The target is a bacterial response regulator.

Target sequence: MAKVLIVDDEENIRYLYSEELKADGYEVITADSGYKLLERIEKERPDIILLDIKMADYNGLDLLQDIRNKYYNLPVILCTAYDSYKSDVKTIAADSYVIKSFDLTELKKRITQALETMVPET

Starting nanobody binder, numbered sequentially along the chain: QVQLVESGGGLVQAGGSLRLSCAASGFTFPIYAMAWYRQAPGKEREWVAAIASRNGKTKYADSVKGRFTISRDNAKNTVYLQMNSLKPEDTAVYYCYVWSDRDYWGQGTQVTVSA

A model of the two together, with the target as the first chain:
């Protein structure tokens, strides 16, 4: 059973995504900001992070950089309301880039794919 | 001291091929992504192709999909851009980009595609 950390400052997104992913059998934890995110990751040891790019006091691309520096192989999916970040080259360092939606079909597919790539190809 | 050294540019006829190289050295932080950008005269610099260091995932601008291939030699810390089926509109200065503790840019290499 994989543990998902959702980092998003929008309460409605955290609630919707948490409930939908729990229904799929994931363990879900949430954070409403980037505050002490690396400490949270160390304590909770999630298997994958869903990371919002634009939050009030935090930039998700800066947080992605921090995660890659300390947890190089931890899967990260960028989840954002804005298509404008798609052209930012830094987003390639995440496993996927997903536009926030009430339909989680694409997000769920990307989560499965990112978790599968943690296993070396044989 | 961080250095990005591009090579492989030049003059080529339309339909031809070139391979650009960018050797990265002097990094003390992990490299998260490497990319190629280009800037044609009178235009804004635009990204062309990117590669993630962690898993080798690649991404291409629509204008070059199917013609250009980005690749990386991890042992040499070198990124390549294989450019096939070149068109006059590919004429530009091509810049190597590395994302690590900050943004790093190469000096650029000229690619000129003649009709």
């Amino acid at each position: 059973m994989a543990k998902v950390l959702i980092v998003d400052d929008e309460e409605n997104i955290r609630y919707l995504y948490s409930e939908e992913l729990k229904a799929d059998g994931y363990e879900v934890i949430t954070a409403d900001s980037g505050y002490k995110l690396l400490e949270r990751i160390e304590k909770e040891r999630p298997d994958i992070i869903l990371l919002d790019i634009k939050m009030a006091d935090y930039n998700g691309l800066d947080l992605l950089q921090d995660i890659r520096n300390k947890y190089y192989n931890l899967p990260v999916i960028l989840c954002t309301a804005y298509d404008s970040y798609k052209s930012d080259v830094k987003t390639i360092a995440a496993d996927s880039y997903v536009i926030k939606s009430f339909d989680l079909t694409e997000l769920k597919k990307r989560i499965t794919q990112a978790l599968e790539t943690m296993v070396p190809e044989t | 001291q961080v250095q990005l050294v591009e090579s492989g540019g030049g003059l080529v006829q339309a339909g031809g091929s070139l391979r650009l190289s960018c050797a990265a050295s002097g990094f003390t932080f992990p490299i998260y992504a490497m990319a190629w950008y280009r800037q044609a005269p009178g235009k804004e610099r635009e990204w062309v192709a990117a590669i993630a260091s962690r898993n080798g995932k690649t991404k291409y601008a629509d204008s070059v999909k199917g013609r250009f291939t980005i690749s990386r030699d991890n042992a040499k810390n070198t990124v390549y851009l294989q450019m096939n089926s070149l068109k006059p509109e590919d004429t530009a200065v091509y810049y190597c980009y590395v994302w690590s503790d900050r943004d790093y840019w190469g000096q650029g290499t000229q690619v000129t595609v003649s009709a």

Every structure here is computed, and every effect on binding comes from a prediction model's score for the interface, not from measurement.

The mutant A33Y, Y97W, D103K is far inferior to the starting design by the score, and has no reliable docked structure. In the start, the binder's Ala33 grazes target Ile92, its Tyr97 rests on target Val89, and its Asp103 forms a salt bridge with target Lys90. Two larger rings may crowd the hydrophobic patch, and a lysine would repel Lys90, but these effects cannot be separated. The start remains the working design.

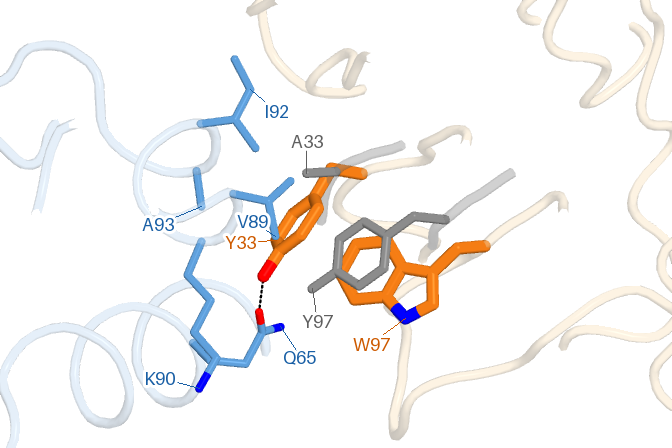
A33Y and Y97W near target Val89, Lys90 and Ile92, with old side chains gray, new ones orange and target residues blue. Dashes in these pictures mark polar contacts in a single prediction; the text goes by what most predictions agree on, which may be fewer bonds.

With Y32S and Y97H, the score is essentially unchanged. In CDR1, Tyr32 lies against the target's Gln65, Arg68 and Asn69, whereas serine only brushes Arg68 and Ala93. In CDR3, His97 gives up the contact with target Val89. The binder's Lys57 also leaves target Ile92, while its Trp99 gains a hydrogen bond to target Gln65. Neither tyrosine seems essential, and neither mutation is kept.

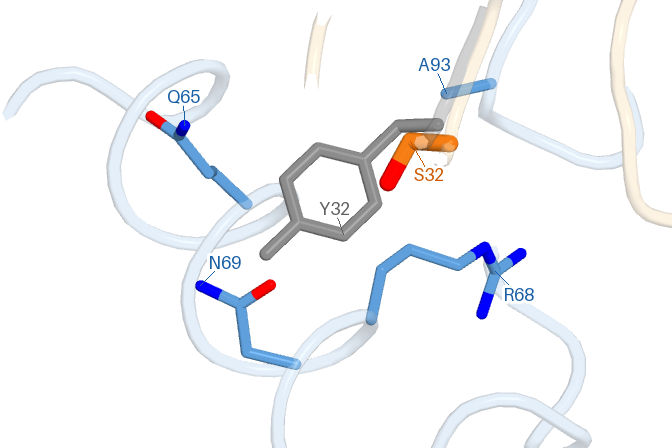
Y32S beside target Gln65, Arg68, Asn69 and Ala93.

Y32M with K57R is superior by the score and becomes the working design. Met32 keeps the contacts with target Gln65 and Arg68, though not Asn69. In CDR2, Arg57 touches target Ile92 as lysine did, and adds hydrogen bonds to the target backbone at Thr91, Ile92 and Ala94. The hydrogen bond to target Gln65 from the binder's Ser100 is exchanged for one from Trp99. Arginine's several donors suit exposed backbone, but either mutation could account for the gain.

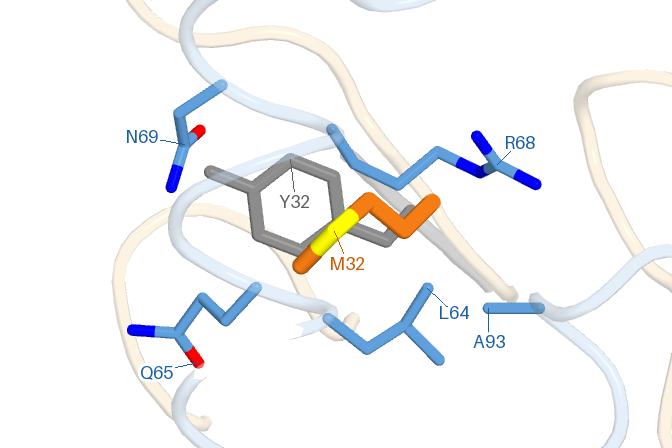
Y32M next to target Gln65, Arg68 and Asn69.

The score for P30W, N55R, R57K is much inferior to that of the working design, and the complex cannot be modelled with confidence. Before mutation, the binder's Pro30 sits on target Asn69 and Tyr72, and its Asn55 just reaches target Asp95. Returning to Lys57 would likely forfeit the backbone hydrogen bonds, but the start docks with that lysine, so suspicion falls more on the two bulky newcomers. The mutant is dropped.

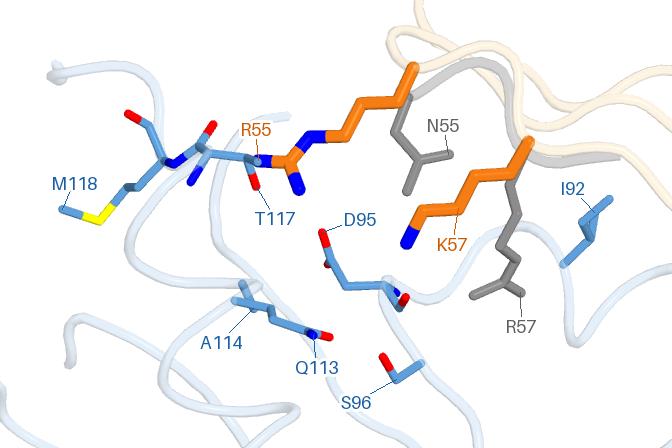
R57K and N55R laid onto the earlier design's pose, near target Ile92, Asp95 and Ser96.

P30A, A50G, Y97D also comes out far inferior, with its placement uncertain, and is discarded. Alanine offers less surface than the binder's Pro30 to target Asn69 and Tyr72. The binder's Ala50 and Tyr97 both lightly touch target Val89, so the other two mutations remove a methyl group and bring a charge toward a hydrophobic side chain. Any of these could contribute.

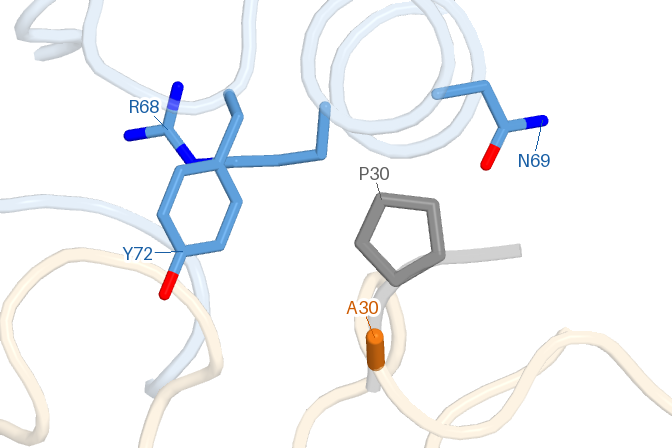
P30A by target Arg68, Asn69 and Tyr72.

Combining P30Y, M32L and R57K gives a mutant that is superior by the score, and all three are carried forward. Tyr30 covers target Asn69 and Tyr72 as proline did, and its backbone now hydrogen-bonds to Asn69, perhaps because the loop is free of proline's constraint. Leu32 holds methionine's contacts with target Gln65 and Arg68. Lys57 still meets target Ile92 but loses arginine's hydrogen bonds, which are evidently dispensable here. The binder's Ser100 again replaces Trp99 in bonding to target Gln65.

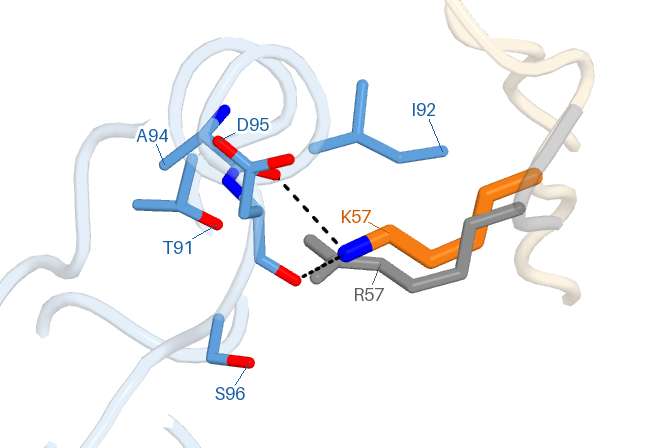
R57K alongside target Thr91, Ile92 and Ala94.

L32G, T58I, D103Q is inferior by a wide margin, yields no dependable complex, and is set aside. Glycine removes the side chain that meets target Gln65 and Arg68, and glutamine cannot make the binder's salt bridge to target Lys90. The binder's Thr58 only skims target Ile92. Since serine was tolerated at position 32, lost bulk alone is a weak explanation, and added loop flexibility or the missing charge may matter.

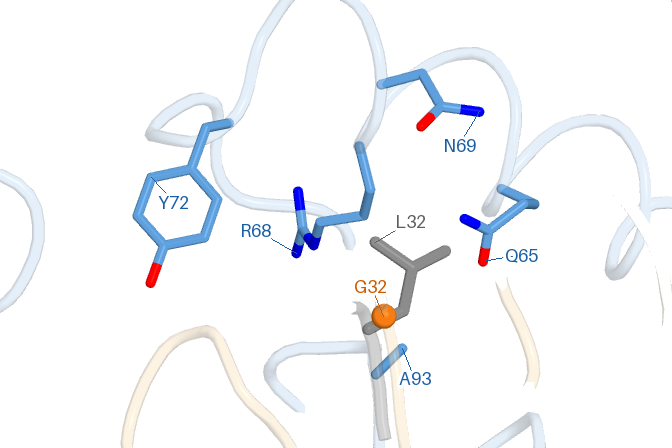
L32G facing target Gln65 and Arg68.

For R54D, K59I, D101M the score is greatly inferior, and no convincing binding mode emerges. The binder's Arg54 lies along target Arg68 and Tyr72 and forms a salt bridge with target Asp95, which aspartate would repel. Its Lys59 donates a hydrogen bond to the backbone of target Lys86, something an isoleucine side chain cannot do. Its Asp101 binds target Gln65 through the backbone, so methionine's effect is less clear. The working design stands.

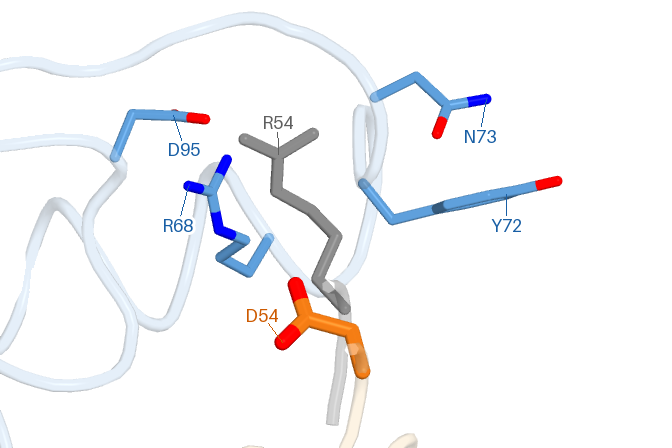
R54D among target Arg68, Tyr72, Asn73 and Asp95.

The single mutation A52F makes the design far inferior by the score, with no trustworthy fit to the target, and is not kept. Ala52, in CDR2, sits directly against target Ile92. There is probably too little room for a phenyl ring without shifting the rest of the interface.

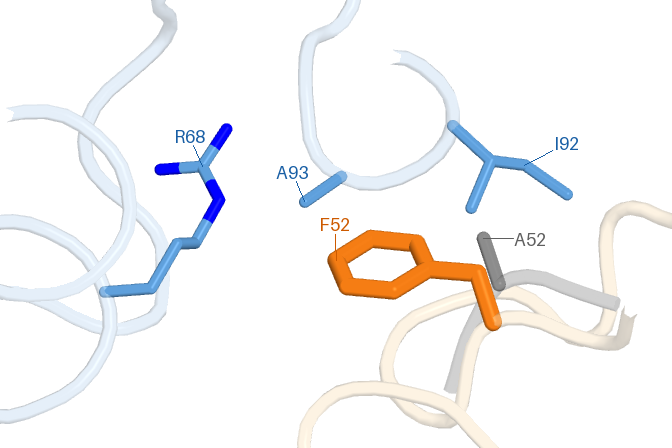
A52F near target Arg68, Ile92 and Ala93.

F29I together with L32M is inferior by the score and is left behind. In CDR1, Phe29 rests against target Asn69, which isoleucine hardly reaches. Met32 touches more than leucine did, adding target Leu64 and Ala93. Meanwhile the binder's Trp99 loses Leu64, and its Arg54 shifts from target Tyr72 toward Asn73. Methionine may be displacing the tryptophan, or the loop may miss its phenylalanine.

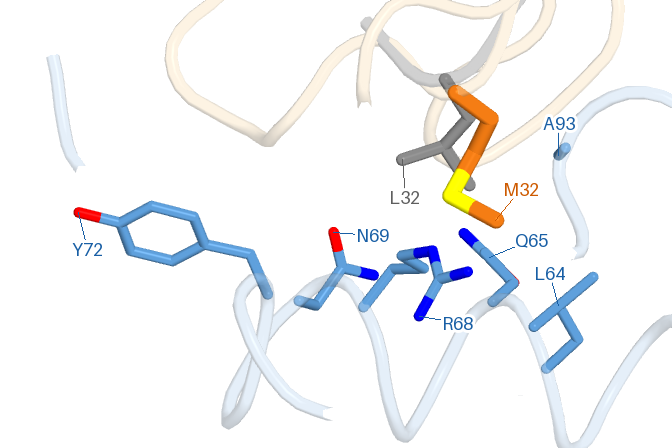
L32M with target Leu64, Gln65, Arg68 and Ala93.

A33V is superior by the score, and the mutant takes over as the working design. Where the binder's Ala33 only grazed target Ile92, valine nestles against Val89, Ile92 and Ala93. This mutation acts alone, so the gain is its own. Two added methyl groups appear to fill a small hydrophobic gap, one that the tyrosine tried earlier may have overfilled.

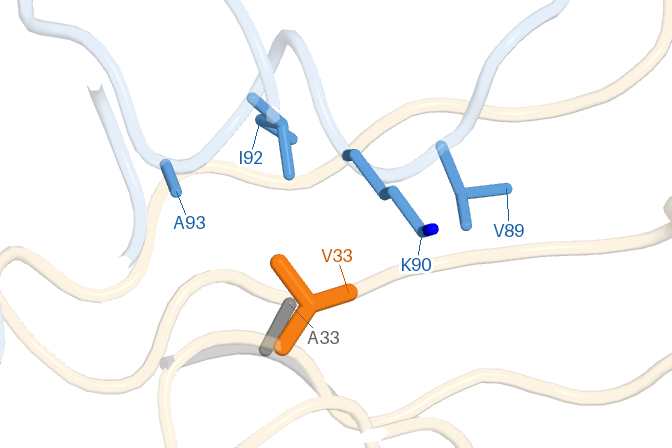
A33V amid target Val89, Ile92 and Ala93.

The pair T58A and D103Y scores as inferior, so neither is adopted. In CDR2, Thr58 has no persistent contact, and alanine comes only faintly into touch with target Ile92. In CDR3, Tyr103 gives up the salt bridge to target Lys90 and finds no replacement, and the binder's Trp99 slips off target Leu64. The lost charge pair is the likelier cause, though it is not isolated.

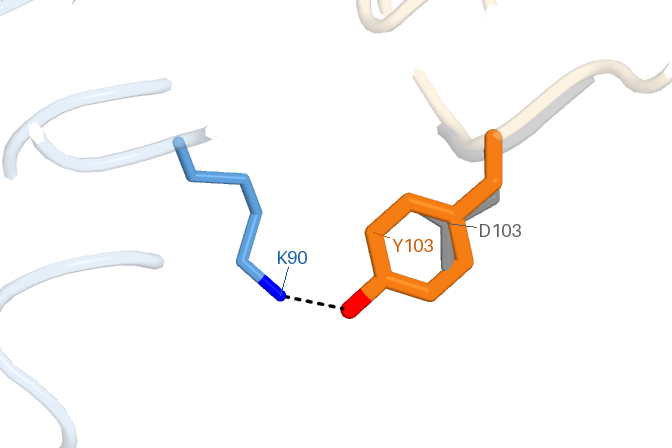
D103Y opposite target Lys90.

A mutant carrying A52F, S53L and K57R is inferior by the score. Phe52 extends from target Ile92 to Arg68 and Ala93, while the binder's Arg54 stops lying against Arg68. Leu53, like serine, scarcely meets target Tyr72. Arg57 hydrogen-bonds to the target backbone at Ile92, Ala94 and Asp95, where lysine made only glancing contact. The added contacts may not make up for crowding by the ring, and the working design is unchanged.

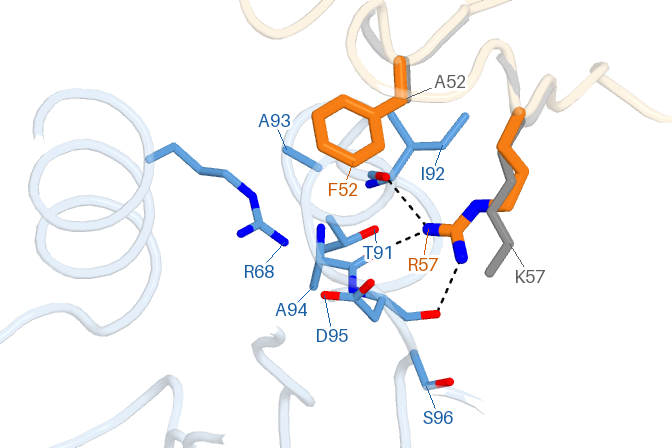
K57R and A52F by target Arg68, Ile92, Ala94 and Asp95.

D101E plus D103E scores level with the working design. The binder's Glu101 keeps the hydrogen bond to target Gln65, as expected for one made through its backbone. Its Glu103 preserves the salt bridge to target Lys90 and also lies against that side chain. Acids of either length seem to serve, and the aspartates stay.

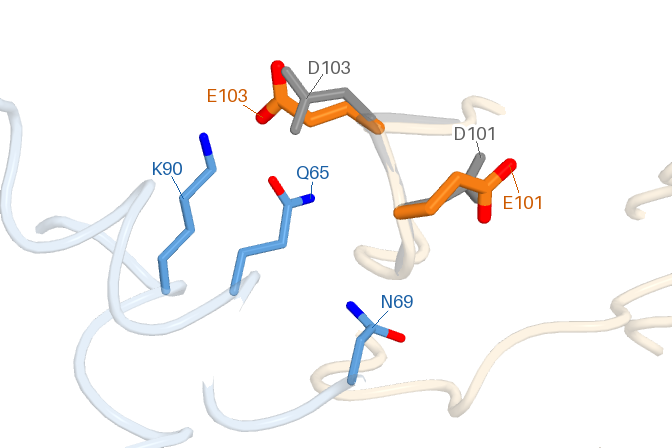
D101E and D103E near target Gln65 and Lys90.

A52F alone, now in the Val33 background, is far inferior by the score and is rejected. The ring reaches target Arg68, Ile92 and Ala93, but the binder's Val33 loses Ala93 and its Arg54 loses Arg68. Phenylalanine apparently takes space that its neighbours use better. The milder loss when S53L and K57R accompanied it suggests that one or both partly compensate.

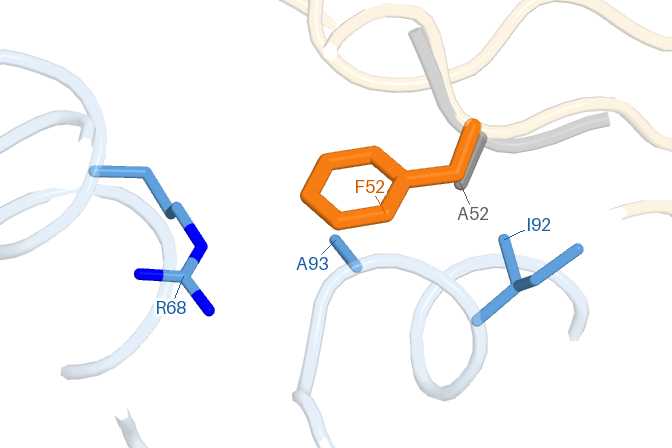
A52F against target Arg68, Ile92 and Ala93.

By the score, R54K with W99F is much inferior, and the working design is retained. Lys54 keeps the salt bridge to target Asp95 and the contacts with Arg68 and Tyr72, but loses arginine's hydrogen bonds to the backbone of Tyr72 and Asn73. In CDR3, Trp99 spans target Leu64, Gln65, Lys90 and Ala93, whereas the smaller phenylalanine misses Leu64 and Ala93. Both mutations look conservative, yet each sheds contacts, and either could drive the fall.

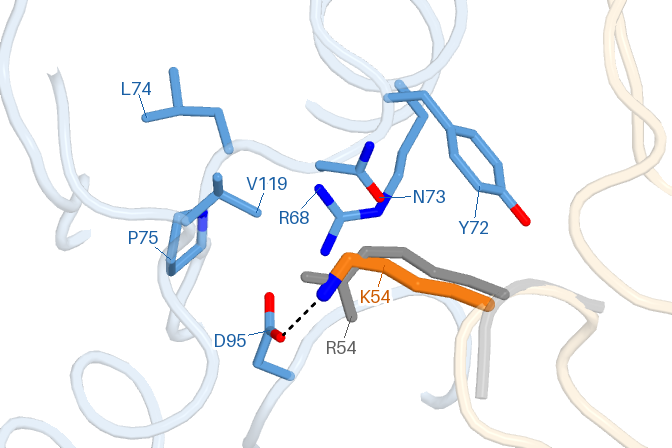
R54K beside target Arg68, Tyr72, Asn73 and Asp95.

F29L and S100V together prove inferior by the score and are not retained. The binder's Leu29 brushes target Asn69 much as phenylalanine does, and the backbone of its Val100 still bonds to target Gln65. The direct contacts do not explain the result, although the binder's Trp99 again loses target Leu64.

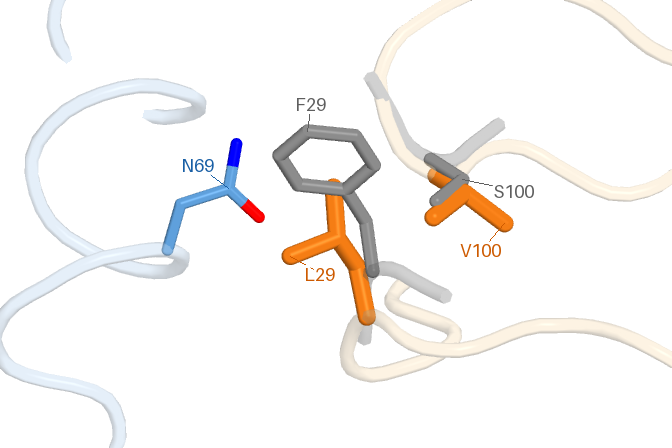
S100V and F29L near target Asn69.

With A35P the design is inferior by the score, and alanine stays. The binder's Ala35 has no lasting contact with the target. Proline reaches target Val89, but the binder's Val33, Tyr37 and Tyr97 all lose their hold on it. Proline lacks a backbone NH and may distort the strand at the end of CDR1, or simply push Val89 away.

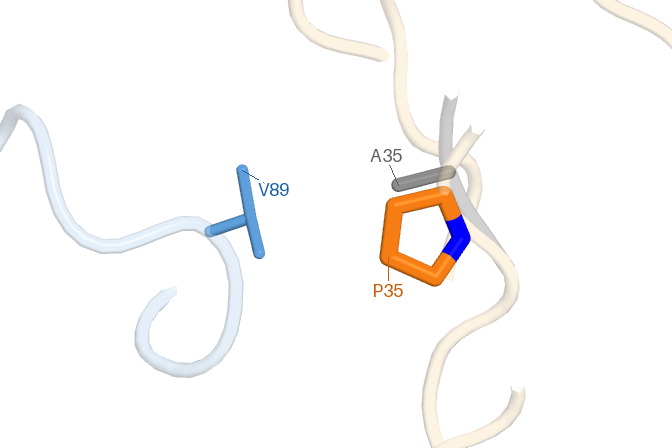
A35P next to target Val89.

The best design overall carries P30Y, Y32L and A33V. It is far superior to the start by the score, and its interface is predicted with confidence.

Final sequence: QVQLVESGGGLVQAGGSLRLSCAASGFTFYILVMAWYRQAPGKEREWVAAIASRNGKTKYADSVKGRFTISRDNAKNTVYLQMNSLKPEDTAVYYCYVWSDRDYWGQGTQVTVSA

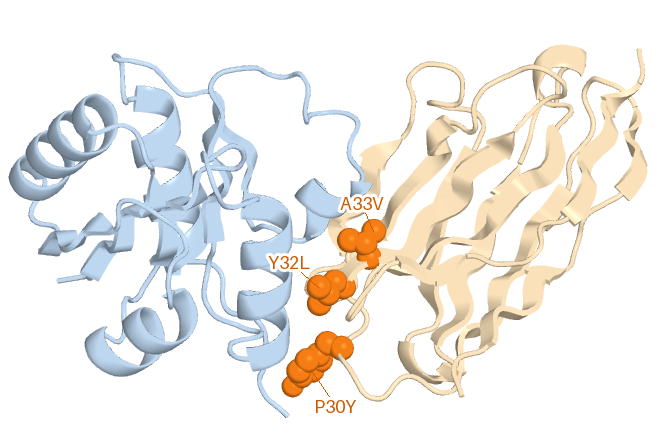
The whole final complex, with the target pale blue, the binder pale orange and side chains that differ from the start as orange spheres.

The predictions favor a close hydrophobic fit around the target's Val89, Ile92 and Ala93. The binder's Val33 touches all three, its Tyr37, Trp47, Ala50 and Tyr97 surround Val89, and its Ala52 meets Ile92. Side chain size seems decisive here: valine improves on alanine at 33, while phenylalanine at 52 and proline at 35 score lower despite making new contacts.

Along the target helix from Leu64 to Asn69, the favored binder has Tyr30 on Asn69 and the nearby Tyr72, leucine at the fairly tolerant position 32, and backbone hydrogen bonds from positions 100 and 101 to Gln65. Its Trp99 reaches target Leu64, and every mutant seen to lose that contact is inferior, though each has two mutations.

Among the binder's charged residues, the predictions favor arginine at 54 for target Asp95 and the Tyr72–Asn73 backbone, lysine at 59 for the target's Lys86 backbone, and either acid at 103 for target Lys90. These preferences rest on combined mutants and are less certain. The changes to avoid for predicted binding are those that break these polar pairings, shrink Trp99, or add bulk that displaces neighbouring side chains from the target.